The target is a bacterial ester cyclase.

Target sequence: MTTEANKAVVQAFYDAINRREFDLLAQYCHSDLKFYHQMDTPHHGVEGFVASEKQNFDAFDDWTMPIVELIAEGDKVAAYLVFQGIHSGLHQGVPATGKKLRFSLLMLLTLKDGKIIEKRAHFDRMDIRNQLA

Starting binder: MTVQEGKEKVIELLNELAKFGDIEFQEIAEDVYYDINMTREEAITFTQFAINLADWVNEKMKGTVFEVDDETYKRVKKKLEEVKRKLQ

Here is the predicted structure of the unmutated complex.
Amino acid sequence: MTTEANKAVVQAFYDAINRREFDLLAQYCHSDLKFYHQMDTPHHGVEGFVASEKQNFDAFDDWTMPIVELIAEGDKVAAYLVFQGIHSGLHQGVPATGKKLRFSLLMLLTLKDGKIIEKRAHFDRMDIRNQLA
Amino acid sequence: MTVQEGKEKVIELLNELAKFGDIEFQEIAEDVYYDINMTREEAITFTQFAINLADWVNEKMKGTVFEVDDETYKRVKKKLEEVKRKLQ
């Protein structure tokens, strides 16, 4: 797959998220999907991945997370995104605050056969905690 | 109980709950683990976040892939409440 084709897959994946089409995310994922949290602990499986994504976004109202930059080399795509939303539900044990949350994310995705096979996410969780305090 | 002892216990308990699949337990544990300057008040607050998520999962996730069995939920919650009390 070309770097342009890989970028198109990642763009479509995040477009689906922004449209709240969580049921469609699995079609962008390789069956051997591995994904990470900040602790570098791998998680496996498309079903759990989709459920985890939905849970995270469901804690917010009126949110968006557009791609700001998209860079590819080899089988890797780096996506720089900005999340913005209103904290309306339980998020990582923090009860709803009603506060506006805005933060940047960097995602590193690995593509195989036109599918996302690995996803790593990095963002400043201390900044998030401080905004929601 | 010292702040460090409380942090270690909360991380242990969160990791038990994380085995059932809801990754937010691990995310709270990570915040606790990497906050080398965590105050006693913050440790109490993060223990409460753990309780909140455990209660939410027990209430909202029955019958789902994230369900925690009743025995584990009750035992872990009791221990989290004890950590919170001992930190106060």

All structures and outcomes here are predictions, with no experimental measurement behind them.

The first candidate, Asp35Asn/Phe49Asn, was evaluated for its effect on binding, and the prediction was strongly favorable. On the binder's third helix, Phe49 had rested against the target's Gly93, Val94 and Arg129. Asn49 gave up Val94 but hydrogen-bonded to Arg129 and the Gly93 backbone, so an amide seemed well suited to this partly polar patch. Loop residue 35, previously without a steady contact, now grazed the target's Met126. Neither mutation was tried alone, so the credit could not be divided. Both entered the template, the best design so far, on which each subsequent candidate was built.

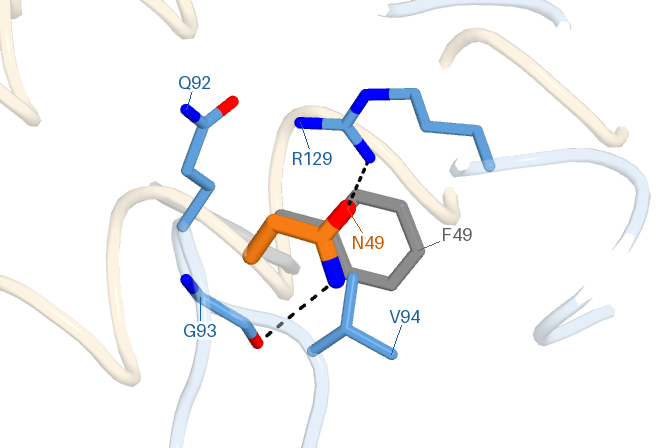
Phe49Asn near the target's Gly93, Val94 and Arg129, with the old side chain in gray, the new one in orange and target residues in blue. Throughout, dashed lines are the polar contacts of just the one model drawn; the text counts only contacts that most of the models share.

Our calculations indicated that Glu27Asn/Ile28Asn/Phe46Trp strongly disfavored complex formation. On the binder's second helix, Glu27 had hydrogen-bonded to the target's His37 and Gln92 and lain against Arg125, while Ile28 touched Gln92. Phe46, on the third helix, had met the target's Arg129. The candidate could not be placed reliably, so its contacts were unknown, though the short asparagines may have lacked the necessary reach and shape.

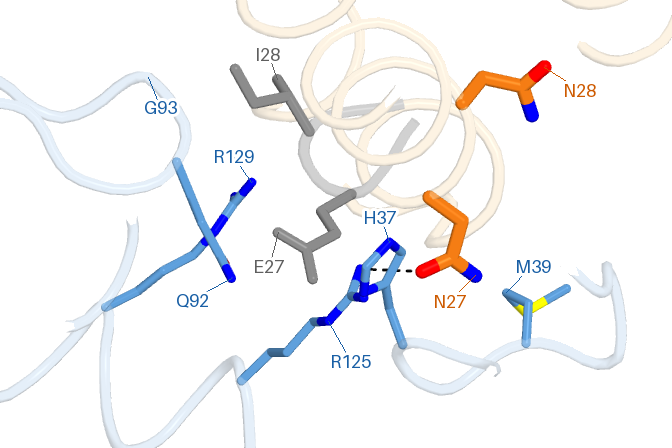
Glu27Asn and Ile28Asn, with the target's His37, Gln92, Arg125 and Arg129.

Glu24Arg was modeled next, and it appeared to impair binding severely. Glu24, early in the second helix, had fitted against the target's Gln55 and Gln92, hydrogen-bonding to the former and to the backbone of the latter. No dependable binding arrangement emerged with arginine. Its side chain is longer and cannot accept hydrogen bonds, either of which could have spoiled the fit.

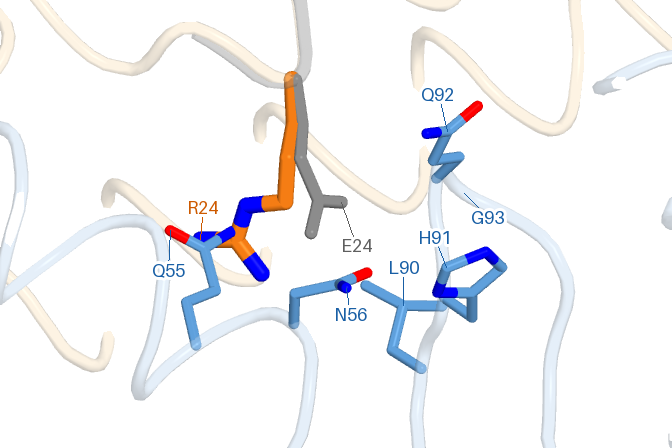
Glu24Arg laid onto the template's pose, beside the target's Gln55, Asn56 and Gln92.

For the binder carrying Asp22Asn, the predicted association was favored over the template. This loop residue, just ahead of the second helix, hydrogen-bonded to the target's Gln55 both before and after losing its charge, so the contacts did not explain the gain. Asn22 was carried forward.

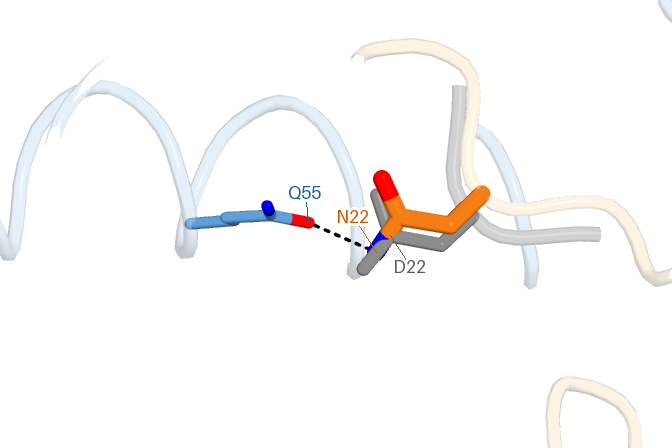
Asp22Asn and the target's Gln55.

With Ile23Trp/Glu24Tyr, the binder was expected to grip the target far more loosely than the template did. Ile23, at the start of the second helix, had nestled against the target's Phe35, His37 and His43; tryptophan kept the histidines but exchanged Phe35 for Ser52. Tyr24 stayed against the target's Gln55 and Gln92, but hydrogen-bonded to Asn56 in their place. Adjacent large rings were probably difficult to accommodate here.

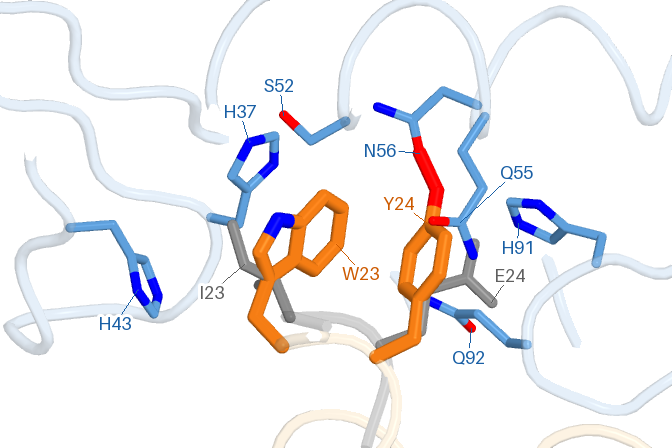
Ile23Trp and Glu24Tyr among the target's His37, His43, Ser52, Gln55, Asn56 and Gln92.

The computed verdict on Val65Ile was neutral. In the loop after the third helix, Val65 had no steady contact, whereas the slightly larger isoleucine reached the target's Glu47. That peripheral contact apparently added little, and the template kept valine.

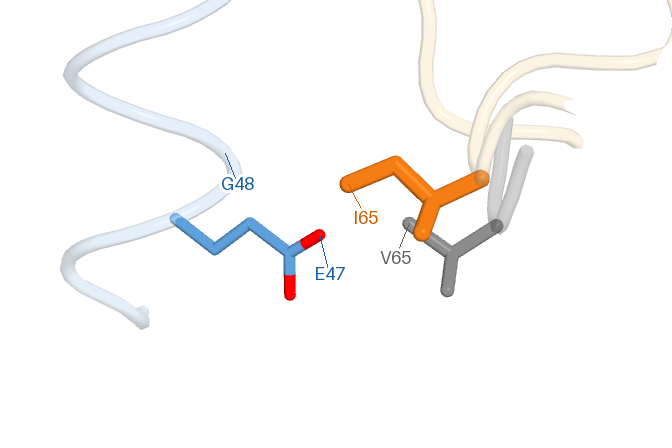
Val65Ile beside the target's Glu47 and Gly48.

The calculations indicated that Phe66Val disfavored complex formation. From the same loop, Phe66 had covered the target's Gly48 and Ala51, small residues that leave a helix surface open to a flat ring. Valine lost both contacts, presumably for lack of reach. The binder's Asn49 also lost its hydrogen bonds.

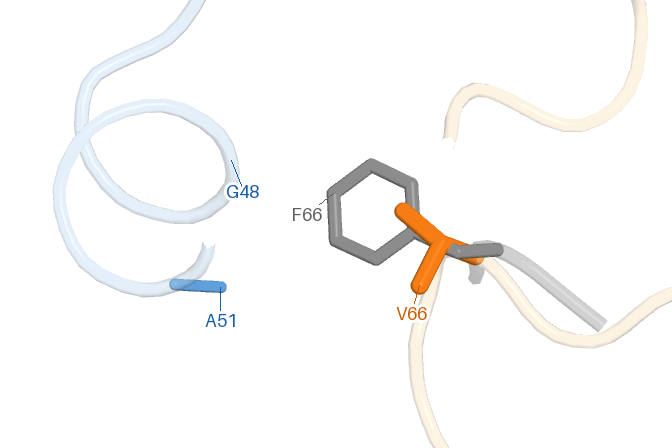
Phe66Val over the target's Gly48 and Ala51.

Ile28Val, when modeled, appeared to weaken binding. Valine still touched the target's Gln92, but the binder's Asp31 lost its salt bridge to the target's Arg129, which paired with binder Glu42 instead, and the Asn49 hydrogen bonds disappeared. The extra carbon of isoleucine may have helped to seat this part of the interface.

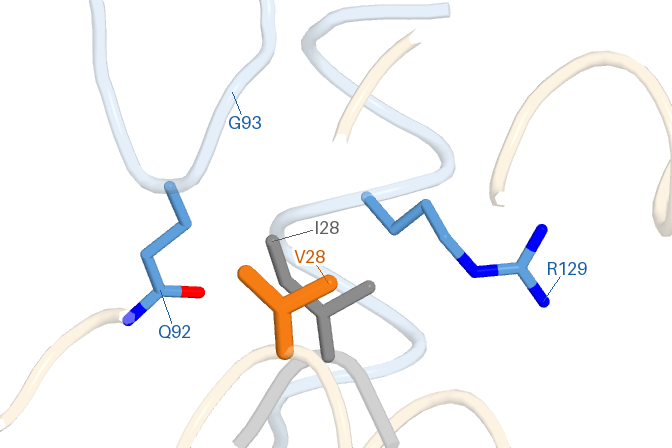
Ile28Val with the target's Gln92, Gly93 and Arg129.

For Gln26Asn/Asp31Tyr, the computed association was heavily disfavored relative to the template. Both sites lay on the second helix, where Gln26 had hydrogen-bonded to the target's Thr41 and Asp31 had formed salt bridges with Arg125 and Arg129. The model gave no trustworthy placement for this candidate. Removing a carboxylate from between the arginines seemed the likelier cause.

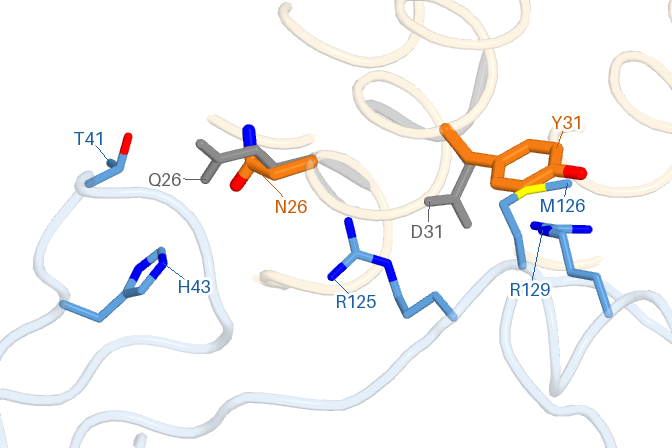
Gln26Asn and Asp31Tyr laid onto the template's pose, near the target's Thr41, Arg125 and Arg129.

Once Ile28Leu was made, the predicted grip was looser than the template's. Leucine hydrogen-bonded to the target's Gln92 through its own backbone but lacked the snug side-chain contact of isoleucine. Since the two are isomers, the result suggested that shape mattered here, beyond hydrophobicity alone.

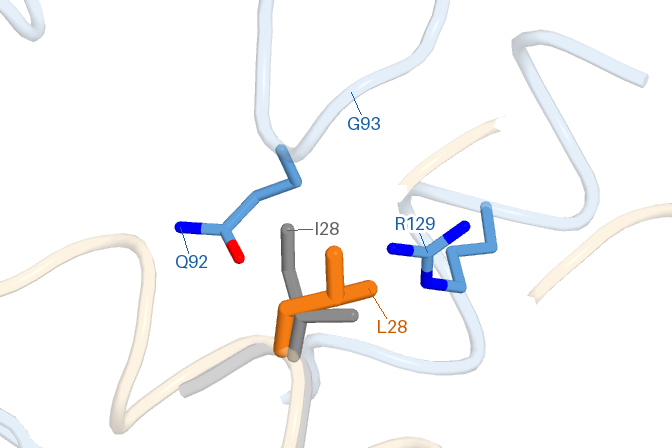
Ile28Leu next to the target's Gln92, Gly93 and Arg129.

Ile28Tyr was evaluated in turn, and the prediction was strongly unfavorable. The binder's position became too uncertain to say what replaced the contact with the target's Gln92. A site sensitive to small aliphatic changes probably had no room for a phenol ring.

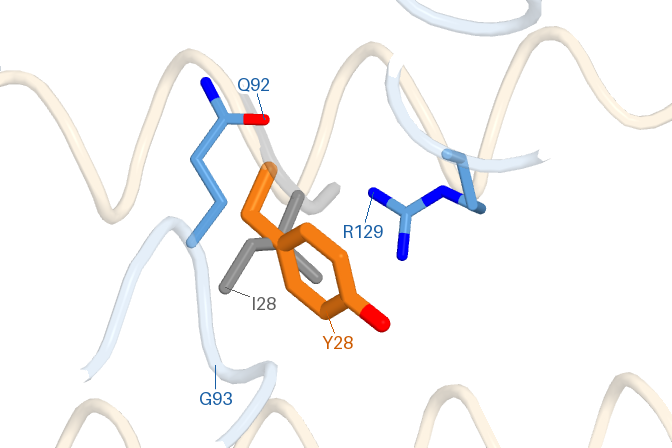
Ile28Tyr and the target's Gln92, Gly93 and Arg129.

By our calculations, Glu24Gln/Ala54Leu/Trp56Tyr was neutral toward complex formation. Gln24, shaped much like glutamate, remained against the target's Gln55 and Gln92 and kept the bond to the Gln92 backbone, while its other hydrogen bond moved from Gln55 to Asn56. On the third helix, residue 54 made no steady target contact in either form, and Tyr56 retained the target's Leu90 but lost Gln55. A charge at position 24 thus seemed dispensable in this combination. The Asn49 hydrogen bonds vanished too, a caution against blaming other setbacks on their loss alone. The template was unchanged.

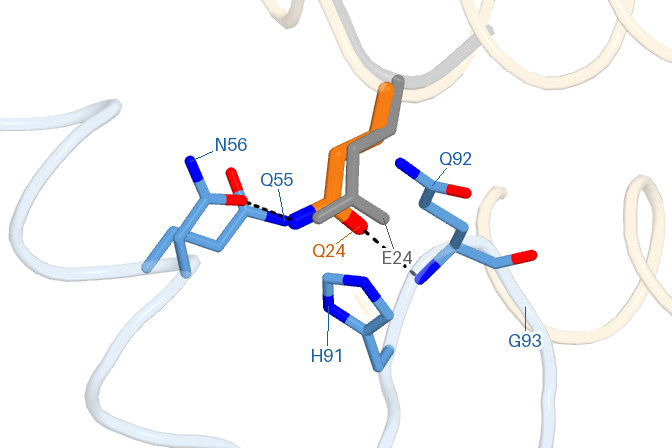
Glu24Gln with the target's Gln55, Asn56 and Gln92.

In the model, Glu24His/Asp31Tyr/Phe46Trp appeared to impair binding greatly. His24 still touched the target's Gln55 and hydrogen-bonded to Ser52, but left Gln92. Tyr31 lay against the target's Met126 with no salt bridges to Arg125 or Arg129, and the binder's Glu30 lost its own bridge to Arg125. Trp46 added the target's Val94 to its Arg129 contact, which apparently could not offset the polar losses.

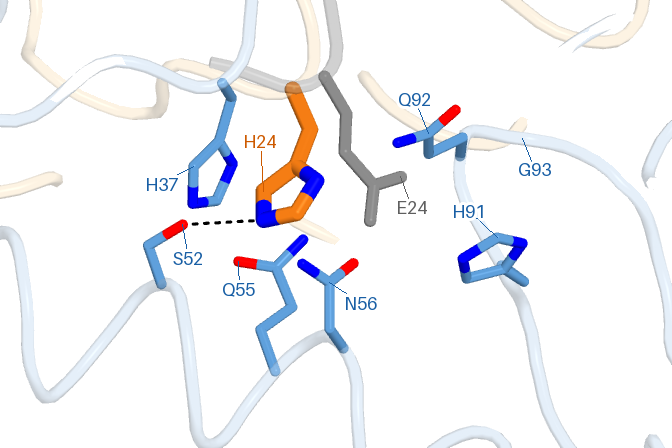
Glu24His near the target's Ser52, Gln55 and Gln92.

For the binder carrying Glu27Arg/Ile28Phe, the predicted association was far weaker than the template's. Glu27 had formed a salt bridge with the target's Arg125; arginine instead put a positive charge close to it and traded hydrogen bonds to His37 and Gln92 for one to Asn56. Phe28 still met the target's Gln92, but the binder's Glu24 switched hydrogen-bonding partners. Both repulsion and the added bulk could have contributed.

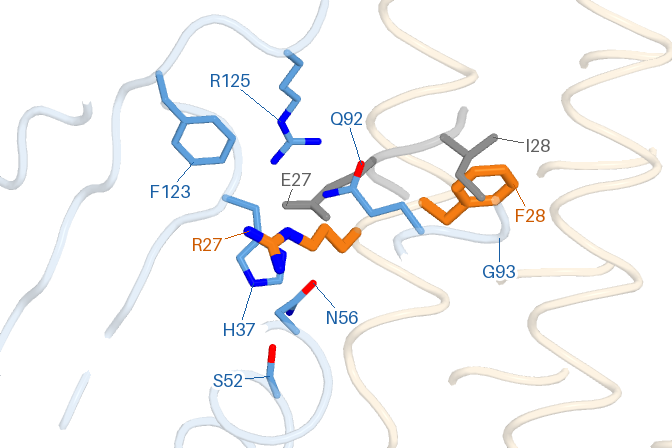
Glu27Arg and Ile28Phe, with the target's His37, Asn56, Gln92 and Arg125.

With Glu30Met/Phe66Glu in place, a much looser grip was expected. Glu30, on the second helix, had touched the target's Met39 and paired with Arg125, whereas methionine only met Gln38. Glu66 made no steady contact where the ring had covered the target's Gly48 and Ala51. The binder's Asp31 also lost its bridge to the target's Arg129. In effect, a charged site had been given a nonpolar residue and a nonpolar site a charge, and either mismatch may have been costly.

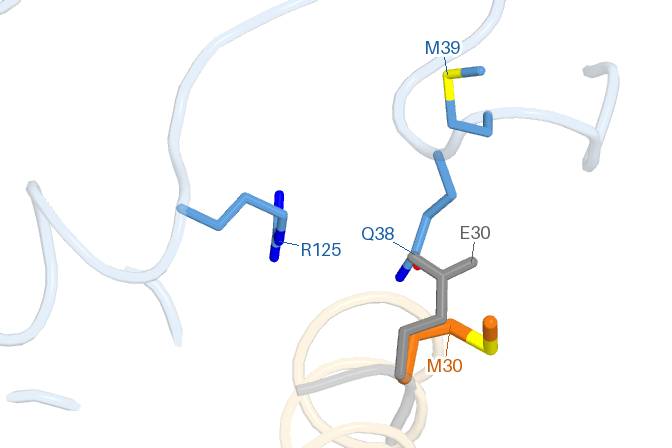
Glu30Met beside the target's Gln38, Met39 and Arg125.

The computed call on Ile28Val/Tyr34Leu was unfavorable. Val28 again touched the target's Gln92, and again the binder's Asn49 lost its hydrogen bonds. Farther along the second helix, leucine dropped the contact Tyr34 had made with the target's Met39. Because Ile28Val had produced a similar decline alone, the cost of Tyr34Leu remained unclear.

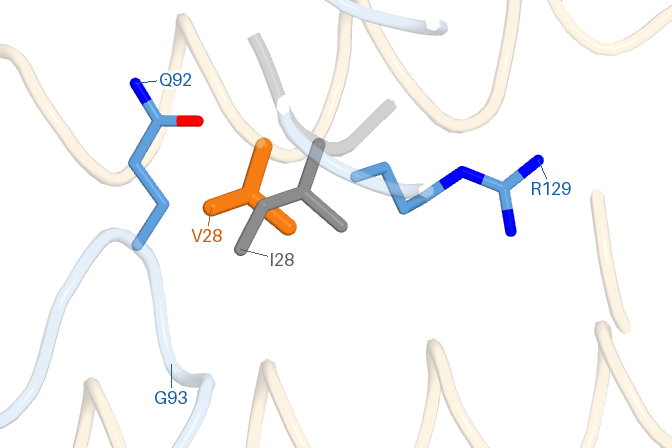
Ile28Val, from the Ile28Val/Tyr34Leu candidate, near the target's Gln92, Gly93 and Arg129.

Our calculations indicated that Gln26Asn on its own was neutral toward complex formation. The shorter amide left the target's Thr41 and settled against His37, whose hydrogen bond passed from the binder's Glu27 to Glu30. This tolerance pointed to Asp31Tyr as the main liability in their earlier pairing. The template retained glutamine.

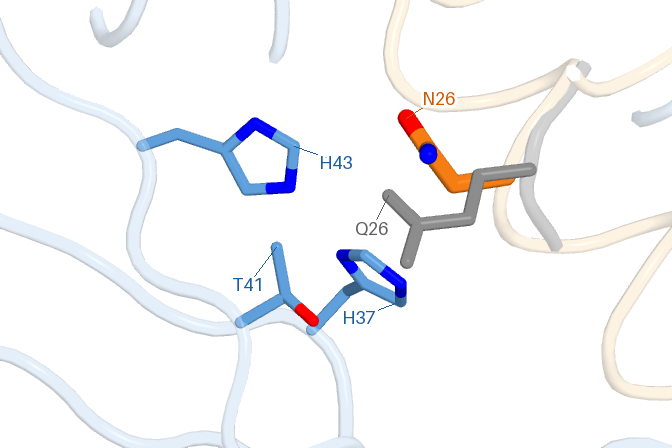
Gln26Asn among the target's His37, Thr41 and His43.

Glu27Met/Trp56Phe/Val65Ile was then modeled, and it appeared to enhance binding. Met27 gave up glutamate's side-chain hydrogen bonds and salt bridge, yet stayed against the target's His37, Gln92 and Arg125, hydrogen-bonding to the arginine through its own backbone. A long, flexible, uncharged side chain may fill this space without the cost of burying a carboxylate. Phe56 kept the target's Leu90, while the binder's Met61 took over its contact with Gln55, and Ile65 reached the target's Glu47. Val65Ile had been neutral alone, which pointed toward the other two mutations without separating them. All three entered the template.

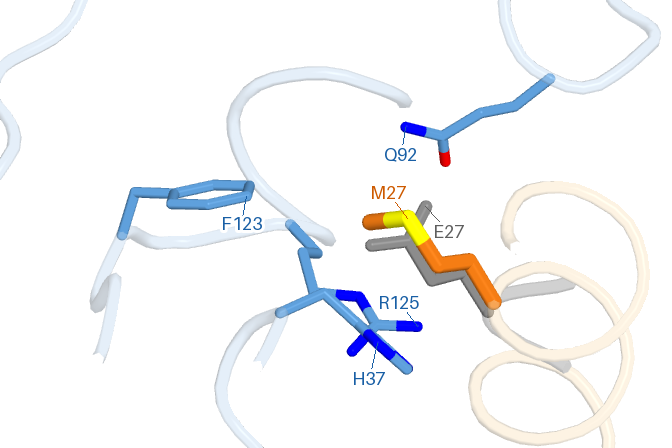
Glu27Met with the target's His37, Gln92, Phe123 and Arg125.

For Ile28Gln/Asp31Tyr, the predicted association was strongly disfavored relative to the new template. Gln28 kept the target's Gln92 and added a hydrogen bond to Arg129, while Tyr31 lay across Arg125, Met126 and Arg129. These contacts seemingly could not replace the salt bridges of Asp31. The binder's Glu24 also lost its hold on the target's Gln55 and the Gln92 backbone, and Met27 slipped away from Gln92.

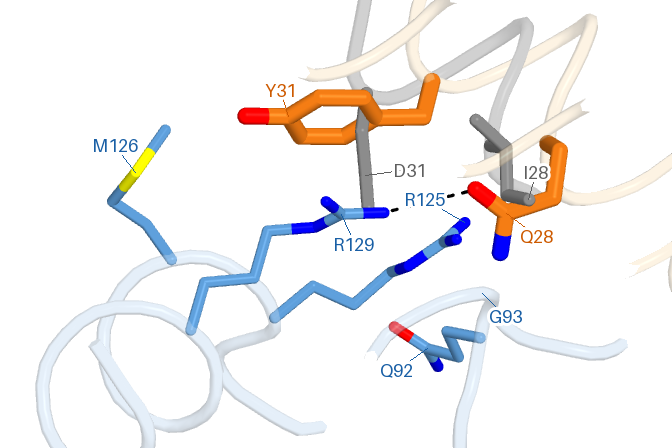
Ile28Gln and Asp31Tyr beside the target's Gln92, Arg125, Met126 and Arg129.

The best design overall therefore carried Asp22Asn/Glu27Met/Asp35Asn/Phe49Asn/Trp56Phe/Val65Ile. Its interface was modeled with confidence, and it was predicted to bind far better than the starting binder.

Final binder: MTVQEGKEKVIELLNELAKFGNIEFQMIAEDVYYNINMTREEAITFTQNAINLADFVNEKMKGTIFEVDDETYKRVKKKLEEVKRKLQ

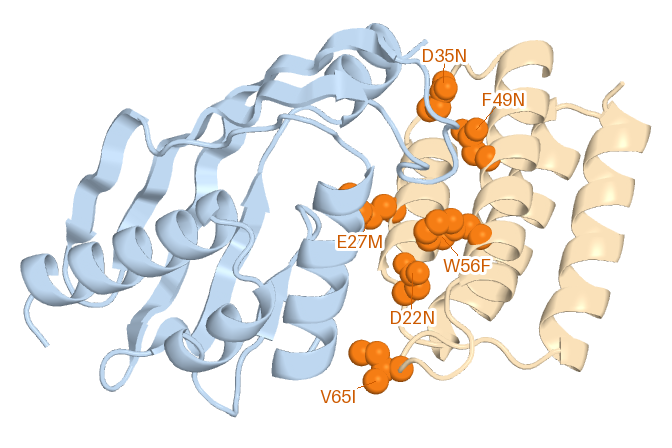
The final complex, with the target in pale blue, the binder in pale orange and the side chains that differed from the start as orange spheres.

Taken together, the predictions favored an interface built on the binder's second helix, with the acids Glu30 and Asp31 facing the target's Arg125, and Asp31 also reaching Arg129. They favored Ile23 against the target's Phe35, His37 and His43, glutamate or possibly glutamine at 24 against Gln55 and Gln92, a long side chain such as methionine or glutamate at 27, and specifically isoleucine at 28 beside Gln92. Around this core, they favored Asn22 at the target's Gln55, Phe66 over Ala51 and, on the evidence of combined mutations, Asn49 at Gly93 and Arg129 and an aromatic residue at 56 against Leu90. Binder positions 26 and 65 tolerated conservative changes.

The predictions argued against arginine at 24, any tested replacement for Ile28 and loss of the ring at 66. Candidates with arginine at 27, rings at 23 or 24, or uncharged replacements at 30 or 31 also fared poorly, although always alongside other mutations.